Engineer: The target is flagellin biosynthesis protein FlgD: MKKYIKYTVLVLVLGLFANQAIAQTSKYKCMLQMSNYVGEGAYIVVSLINPKGQYEKTLYVMGDDKKWYKDIKEWYKFYNKKKKVDAKTGASVAGGDRSVTVLEIDDSKLNAGYKIRFESAVENQKYHVTDVEIPLTTEGLAEKAEGKGYIRFVKLSKM

The starting nanobody, numbered sequentially like the target, is: EVQLVESGGGLVQPGRSLTLSCAASGFTFSSSVMGWYRQAPGKQRELVAAIRDTLTYYADSVKGRFTISRDNAKNSIYLQMNSLRPEDTALYYCARFNTRRRGGSYTYWGQGTQVTVSS

This is the structural model for those sequences.
Amino acid sequence: MKKYIKYTVLVLVLGLFANQAIAQTSKYKCMLQMSNYVGEGAYIVVSLINPKGQYEKTLYVMGDDKKWYKDIKEWYKFYNKKKKVDAKTGASVAGGDRSVTVLEIDDSKLNAGYKIRFESAVENQKYHVTDVEIPLTTEGLAEKAEGKGYIRFVKLSKM
Amino acid sequence: EVQLVESGGGLVQPGRSLTLSCAASGFTFSSSVMGWYRQAPGKQRELVAAIRDTLTYYADSVKGRFTISRDNAKNSIYLQMNSLRPEDTALYYCARFNTRRRGGSYTYWGQGTQVTVSS
């Protein structure tokens, strides 16, 4: 009788600590270097992509004017369902410039099949749905990721 | 105030050349990103060429035929258009790009100069 009560209390206490641990987020410094492209300032959207390849959350938007959001075509399908950006927004980014932002990511998403996707568009030029895509893994975060469009590279660093 | 004045448009036969000029005032010219847009009747406006310092951009439809250049002493940009085709017919606008500002992108425009390529 007393033996079973001791184990029950221990299991409940461990459960409470486990629940607290899974609620944590970490901050990542996002250093983004633009290529030397020539044109209007780029809109860039940073998204969390789940293991099924679906948009789960917007992490940052580099561009404040909502009338241009439709140019980020695949992300806009996700945004348009909610009509709301849950993330910080900031200025668009010009060719040759460097941007430093902070991303908040749930610790439970690390090494769990998630990816960080950078989409980019420039007015009257091409749209790049995967300018950069970084596996959210210890290995994927260790090195800078080269871009395929308007982004030269991205480096994410845990703060 | 920003002013952009285009010149050099006209009627030309296919295969011929034209040079467009844009005189600029009211801003720091040498550090600006500038370019040429065009709009044909019933079509969307498109970026033709852009320049920042010595770096250039060209639309695929004009690569190898058009050359953008810049003269900081004259506060001017130019568009050399060679091997002109009927599909190059459009109103050509000089533009100064608004780079890296909150609230989106704006572009300052001139009034345009007409280029017509016809037999």

Analyst: All structures and outcomes here are computed predictions, with nothing measured in a lab.

Engineer: The binder's Phe97, in CDR3, rests against target Gly39 and Glu40. What does F97Y do?

Analyst: It is predicted to weaken binding, so the starting design remains the current lead. The mutant cannot be placed reliably, but the added hydroxyl may crowd this spot.

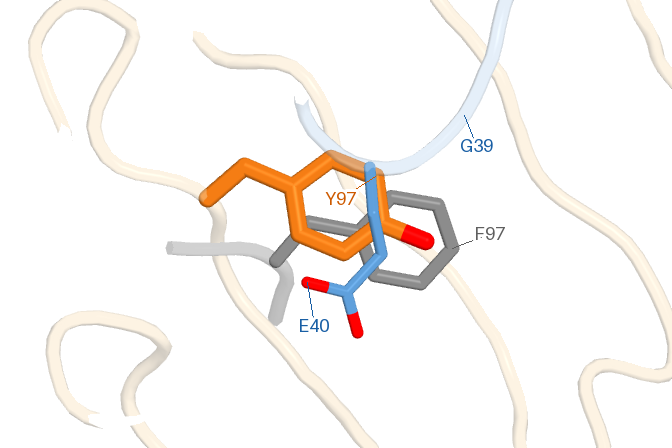
F97Y beside target Gly39 and Glu40, with the old side chain gray, the new one orange and target residues blue. Only one of the repeated predictions is pictured each time, with dashes for its possible hydrogen bonds; the text follows the consensus of the predictions, so the two can differ.

Engineer: What about T99V/R100I? In CDR3, Thr99 grazes target Gly39 and Ala94, while Arg100 forms a salt bridge with target Asp97.

Analyst: That mutant is a poorer predicted binder, with an uncertain pose. Isoleucine cannot keep the salt bridge, though either mutation could be responsible.

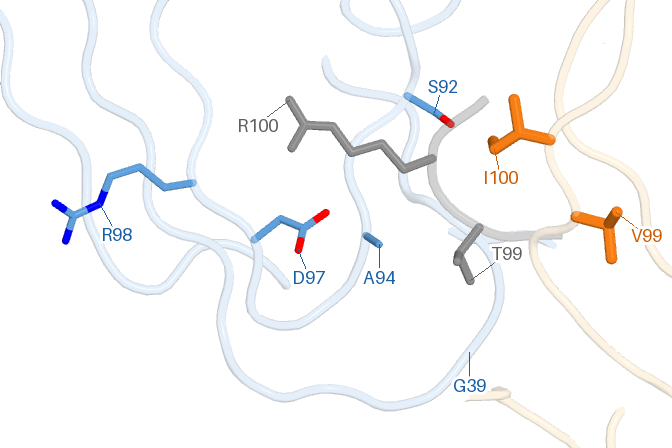
T99V/R100I overlaid on the earlier pose, with target Gly39, Ala94 and Asp97.

Engineer: The binder's Asn98 only brushes target Glu40. How does N98V fare?

Analyst: It is predicted to weaken binding greatly. No dependable pose emerges, and so faint a contact doesn't explain the loss. Branched valine might distort the loop.

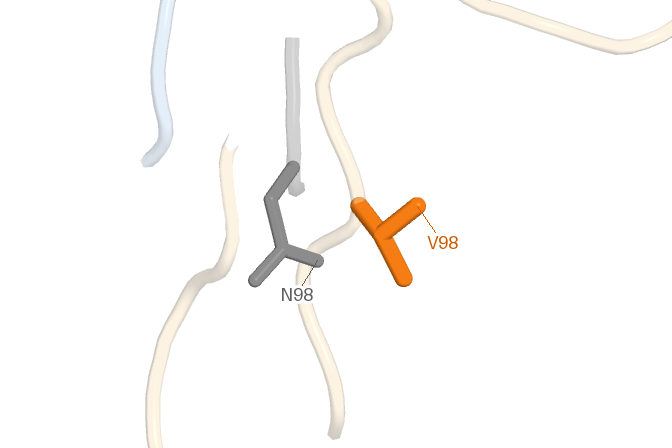
N98V, with no target residue near enough to draw.

Engineer: Take R52L/R100G. Arg52 in CDR2 lies against target Val38 and hydrogen-bonds to the Gly95 backbone, and binder Arg100 pairs with target Asp97.

Analyst: This is a far poorer predicted binder, with no clear placement. Losing both arginines probably removes polar anchors from two loops, but their shares cannot be separated.

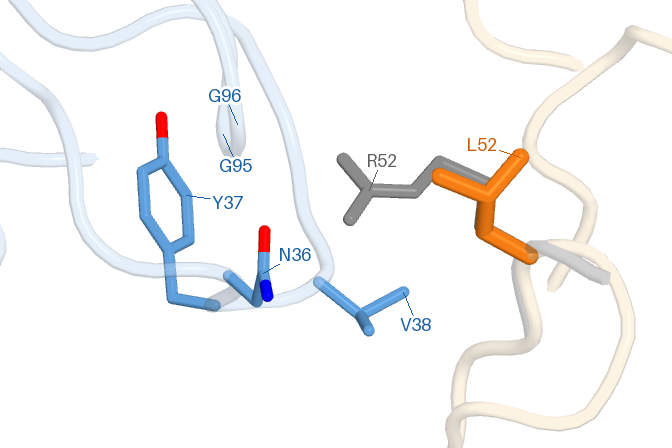
R52L overlaid on the earlier pose, near target Val38 and Gly95.

Engineer: And V33I/F97H? Val33 in CDR1 skims target Val38 and Gly39, while binder Phe97 sits against target Gly39 and Glu40.

Analyst: Together they are predicted to weaken binding, and the pose is unresolved. A polar ring at 97 or extra bulk at 33 could be the cause.

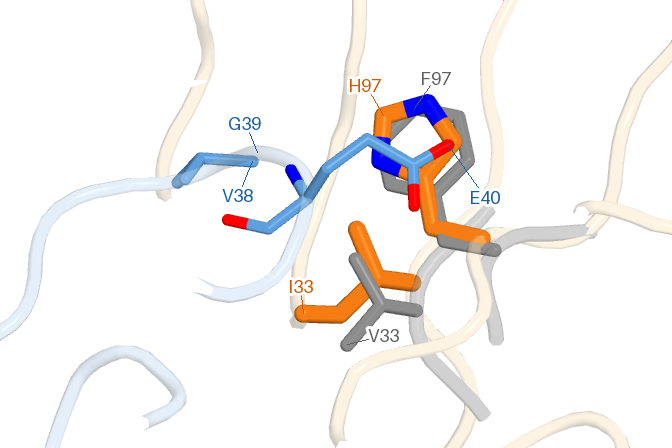
V33I/F97H with target Val38, Gly39 and Glu40.

Engineer: F97R swaps that same ring, beside target Glu40, for a positive charge. What happens?

Analyst: Binding is predicted to weaken sharply. There is no trustworthy pose, but a long, charged side chain may fit badly here despite the nearby acid.

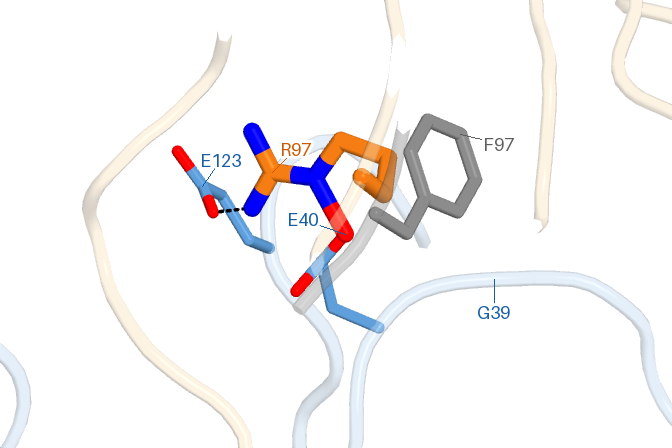
F97R with target Gly39, Glu40 and Glu123.

Engineer: How about Y57R/R101G? Tyr57 in CDR2 leans on target Val38 and Gln125, and Arg101 in CDR3 just reaches target Ala91 and Ser92.

Analyst: The pair makes a poorer predicted binder whose placement is unclear. Lost aromatic packing or a looser CDR3 might account for it.

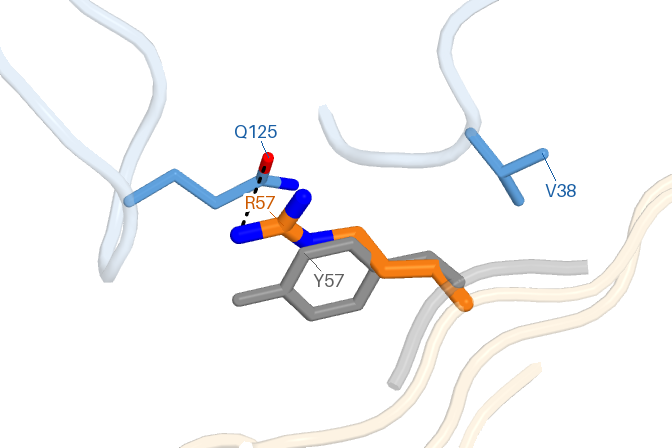
Y57R with target Val38 and Gln125.

Engineer: What does F97I do to the starting design, where Phe97 meets target Gly39 and Glu40?

Analyst: It is predicted to strengthen binding greatly, and this mutant becomes the current lead. Ile97 still touches target Glu40, and binder Arg101 now settles against target Gly41 and Trp68, its backbone hydrogen-bonding to target Tyr43. Binder Arg102 loses its contacts with target Asp64 and Ala91, and binder Thr107 its hydrogen bond to Glu40. A compact aliphatic residue probably lets CDR3 seat itself in a way that the rings and arginine do not.

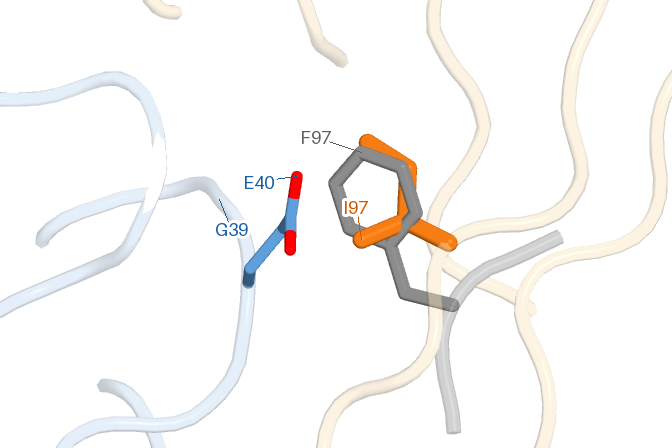
F97I with target Gly39 and Glu40.

Engineer: Besides those contacts, binder Arg101 now forms salt bridges with target Asp71 and Glu123. What about R101G alone?

Analyst: It is a poorer predicted binder than the current lead. Gly101 merely grazes target Ser92, and binder Asn98 loses a backbone hydrogen bond to target Gly41. Arginine likely suits this aromatic, acidic patch by supplying both packing surface and positive charge.

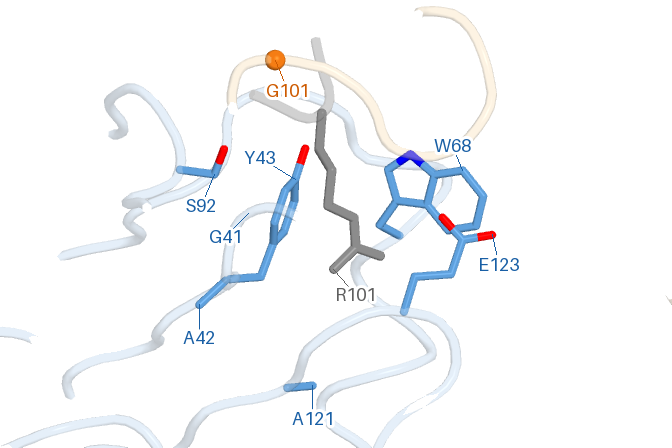
R101G with target Gly41, Tyr43, Trp68, Ser92 and Glu123.

Engineer: Consider R52F/R100G. Binder Arg52 lies against target Val38 and hydrogen-bonds to the target backbone at Asn36, Tyr37 and Gly95. Binder Arg100 still pairs with target Asp97.

Analyst: These mutations are predicted to weaken binding severely, leaving no reliable pose. A phenyl ring cannot donate those hydrogen bonds, which may matter, although R100G could contribute too.

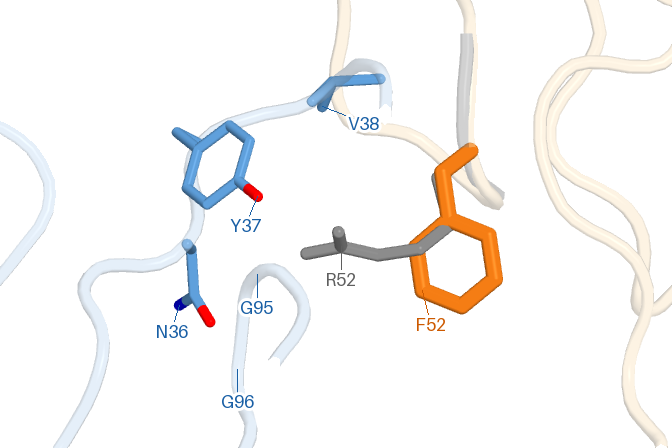
R52F overlaid on the earlier pose, with target Asn36, Tyr37, Val38 and Gly95.

Engineer: Binder Asn98 bonds backbone to backbone with target Gly41. What comes of N98K?

Analyst: The result is a poorer predicted binder. Lys98 only skims target Glu40 and Gly41, and binder Arg101 loses its packing against target Gly41 and Trp68 and its bond to Tyr43. Given the valine result too, asparagine probably helps shape the loop.

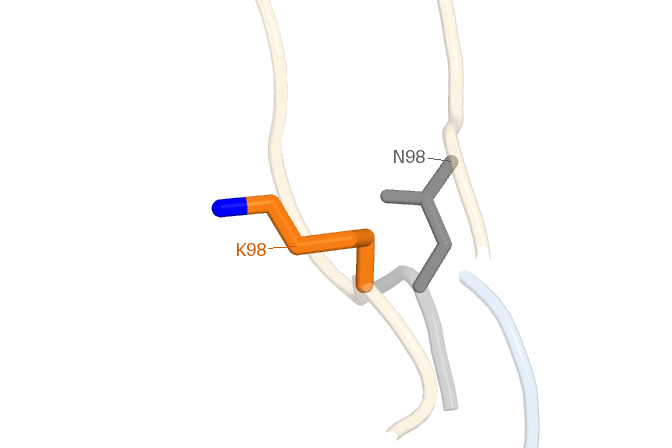
N98K, with no target residue within drawing range.

Engineer: And L55Y/R102S? Leu55 in CDR2 contacts target Asn36, while Arg102 in CDR3 now only brushes target Asp64 and Asp65.

Analyst: This is a better predicted binder, so both mutations join F97I in the current lead. Tyr55 keeps the packing and adds a hydrogen bond to Asn36, while Ser102 stays marginal and binder Arg52 loses its bond to target Gly95. The new hydrogen bond may help, but neither mutation appears alone.

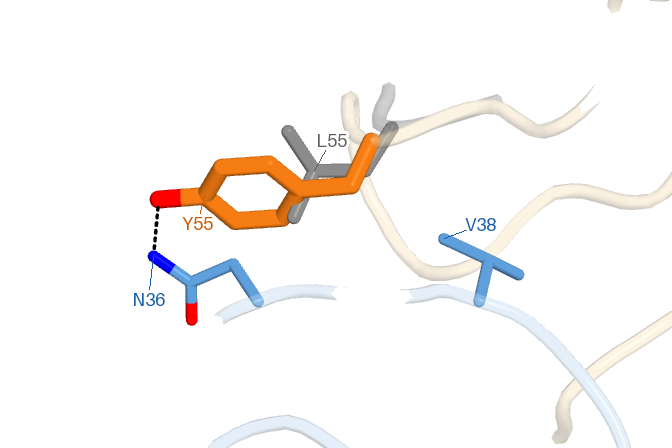
L55Y with target Asn36 and Val38.

Engineer: Binder Arg52 still bonds to the target backbone at Asn36 and Tyr37 and rests against Val38 and Gly95. What does R52Q do?

Analyst: It is predicted to weaken binding. Gln52 keeps only the Val38 contact. Arginine's reach and multiple hydrogen-bond donors seem important, which also fits the mutants carrying leucine or phenylalanine here.

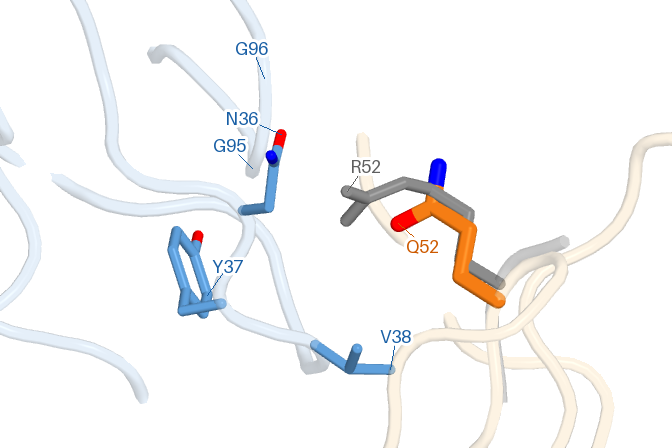
R52Q with target Asn36, Tyr37, Val38 and Gly95.

Engineer: What about Y55T/Y57M? Binder Tyr55 engages target Asn36, and binder Tyr57 lies across target Val38 and Gln125.

Analyst: That mutant is a much poorer predicted binder. Both new residues touch only Val38. Despite some new contacts elsewhere, binder Arg52 leaves target Gly95, and binder Arg101 loses the salt bridge it makes with target Glu40 in the current lead. The tyrosines probably cover this surface more fully, though their separate roles are unresolved.

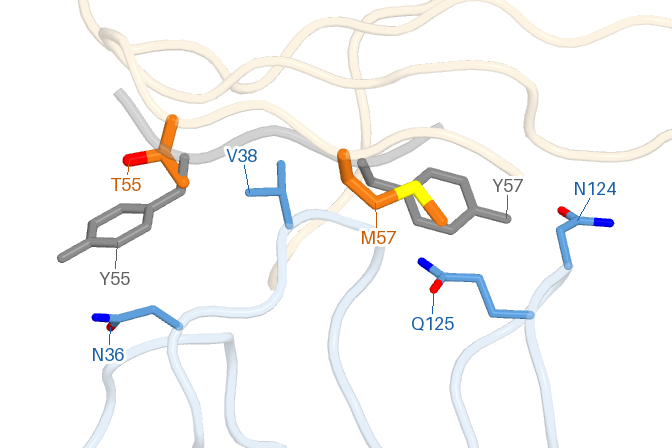
Y55T/Y57M with target Asn36, Val38, Asn124 and Gln125.

Engineer: Gly103 in CDR3 hydrogen-bonds through its backbone to target Asp65. How does G103R fare?

Analyst: It is predicted to strengthen binding and enters the current lead. Arg103 rests against Asp65 in place of that hydrogen bond. Positive charge may suit this acidic loop, although no salt bridge is modelled.

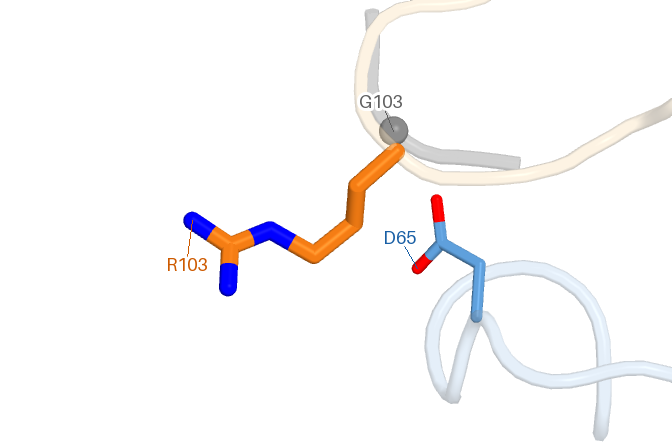
G103R with target Asp65.

Engineer: Which design comes out best overall?

Analyst: The one carrying L55Y/F97I/R102S/G103R, a far better predicted binder than the start: EVQLVESGGGLVQPGRSLTLSCAASGFTFSSSVMGWYRQAPGKQRELVAAIRDTYTYYADSVKGRFTISRDNAKNSIYLQMNSLRPEDTALYYCARINTRRSRGSYTYWGQGTQVTVSS

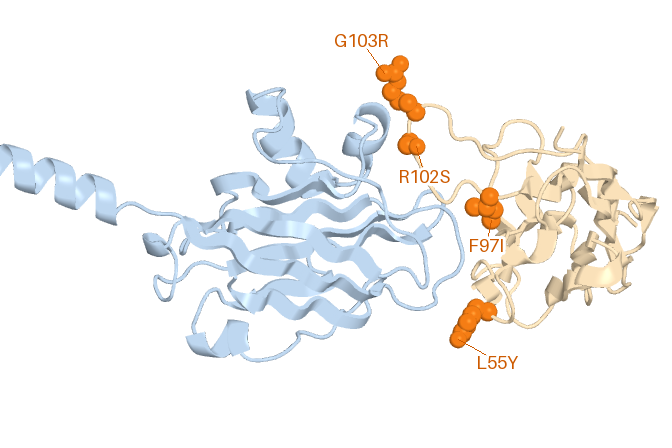
The whole final complex, with the target pale blue, the binder pale orange and side chains that differ from the start as orange spheres.

Engineer: What does this target want from a binder?

Analyst: The predictions favor a binder that grips the target loop from Asn36 to Gly41 with both CDR2 and CDR3. In CDR2, that means arginine at 52 to reach the target backbone, with tyrosines at 55 and 57 to cover target Asn36, Val38 and Gln125. From the framework, binder Tyr37 hydrogen-bonds to target Glu40 and binder Leu47 touches target Asn124, though neither is varied.

In CDR3, they favor compact, nonpolar isoleucine at 97 and asparagine at 98. These apparently position binder Arg101 to pack against target Tyr43 and Trp68 and pair with target Glu40 and Glu123. Arginine is also preferred at binder position 103, beside target Asp65.

They disfavor rings or arginine at binder position 97, valine or lysine at 98, and giving up Arg52, Arg101 or the CDR2 tyrosine pair. Positive charge is expected to help only where it fits, so a nearby acid alone is not a reason to add it.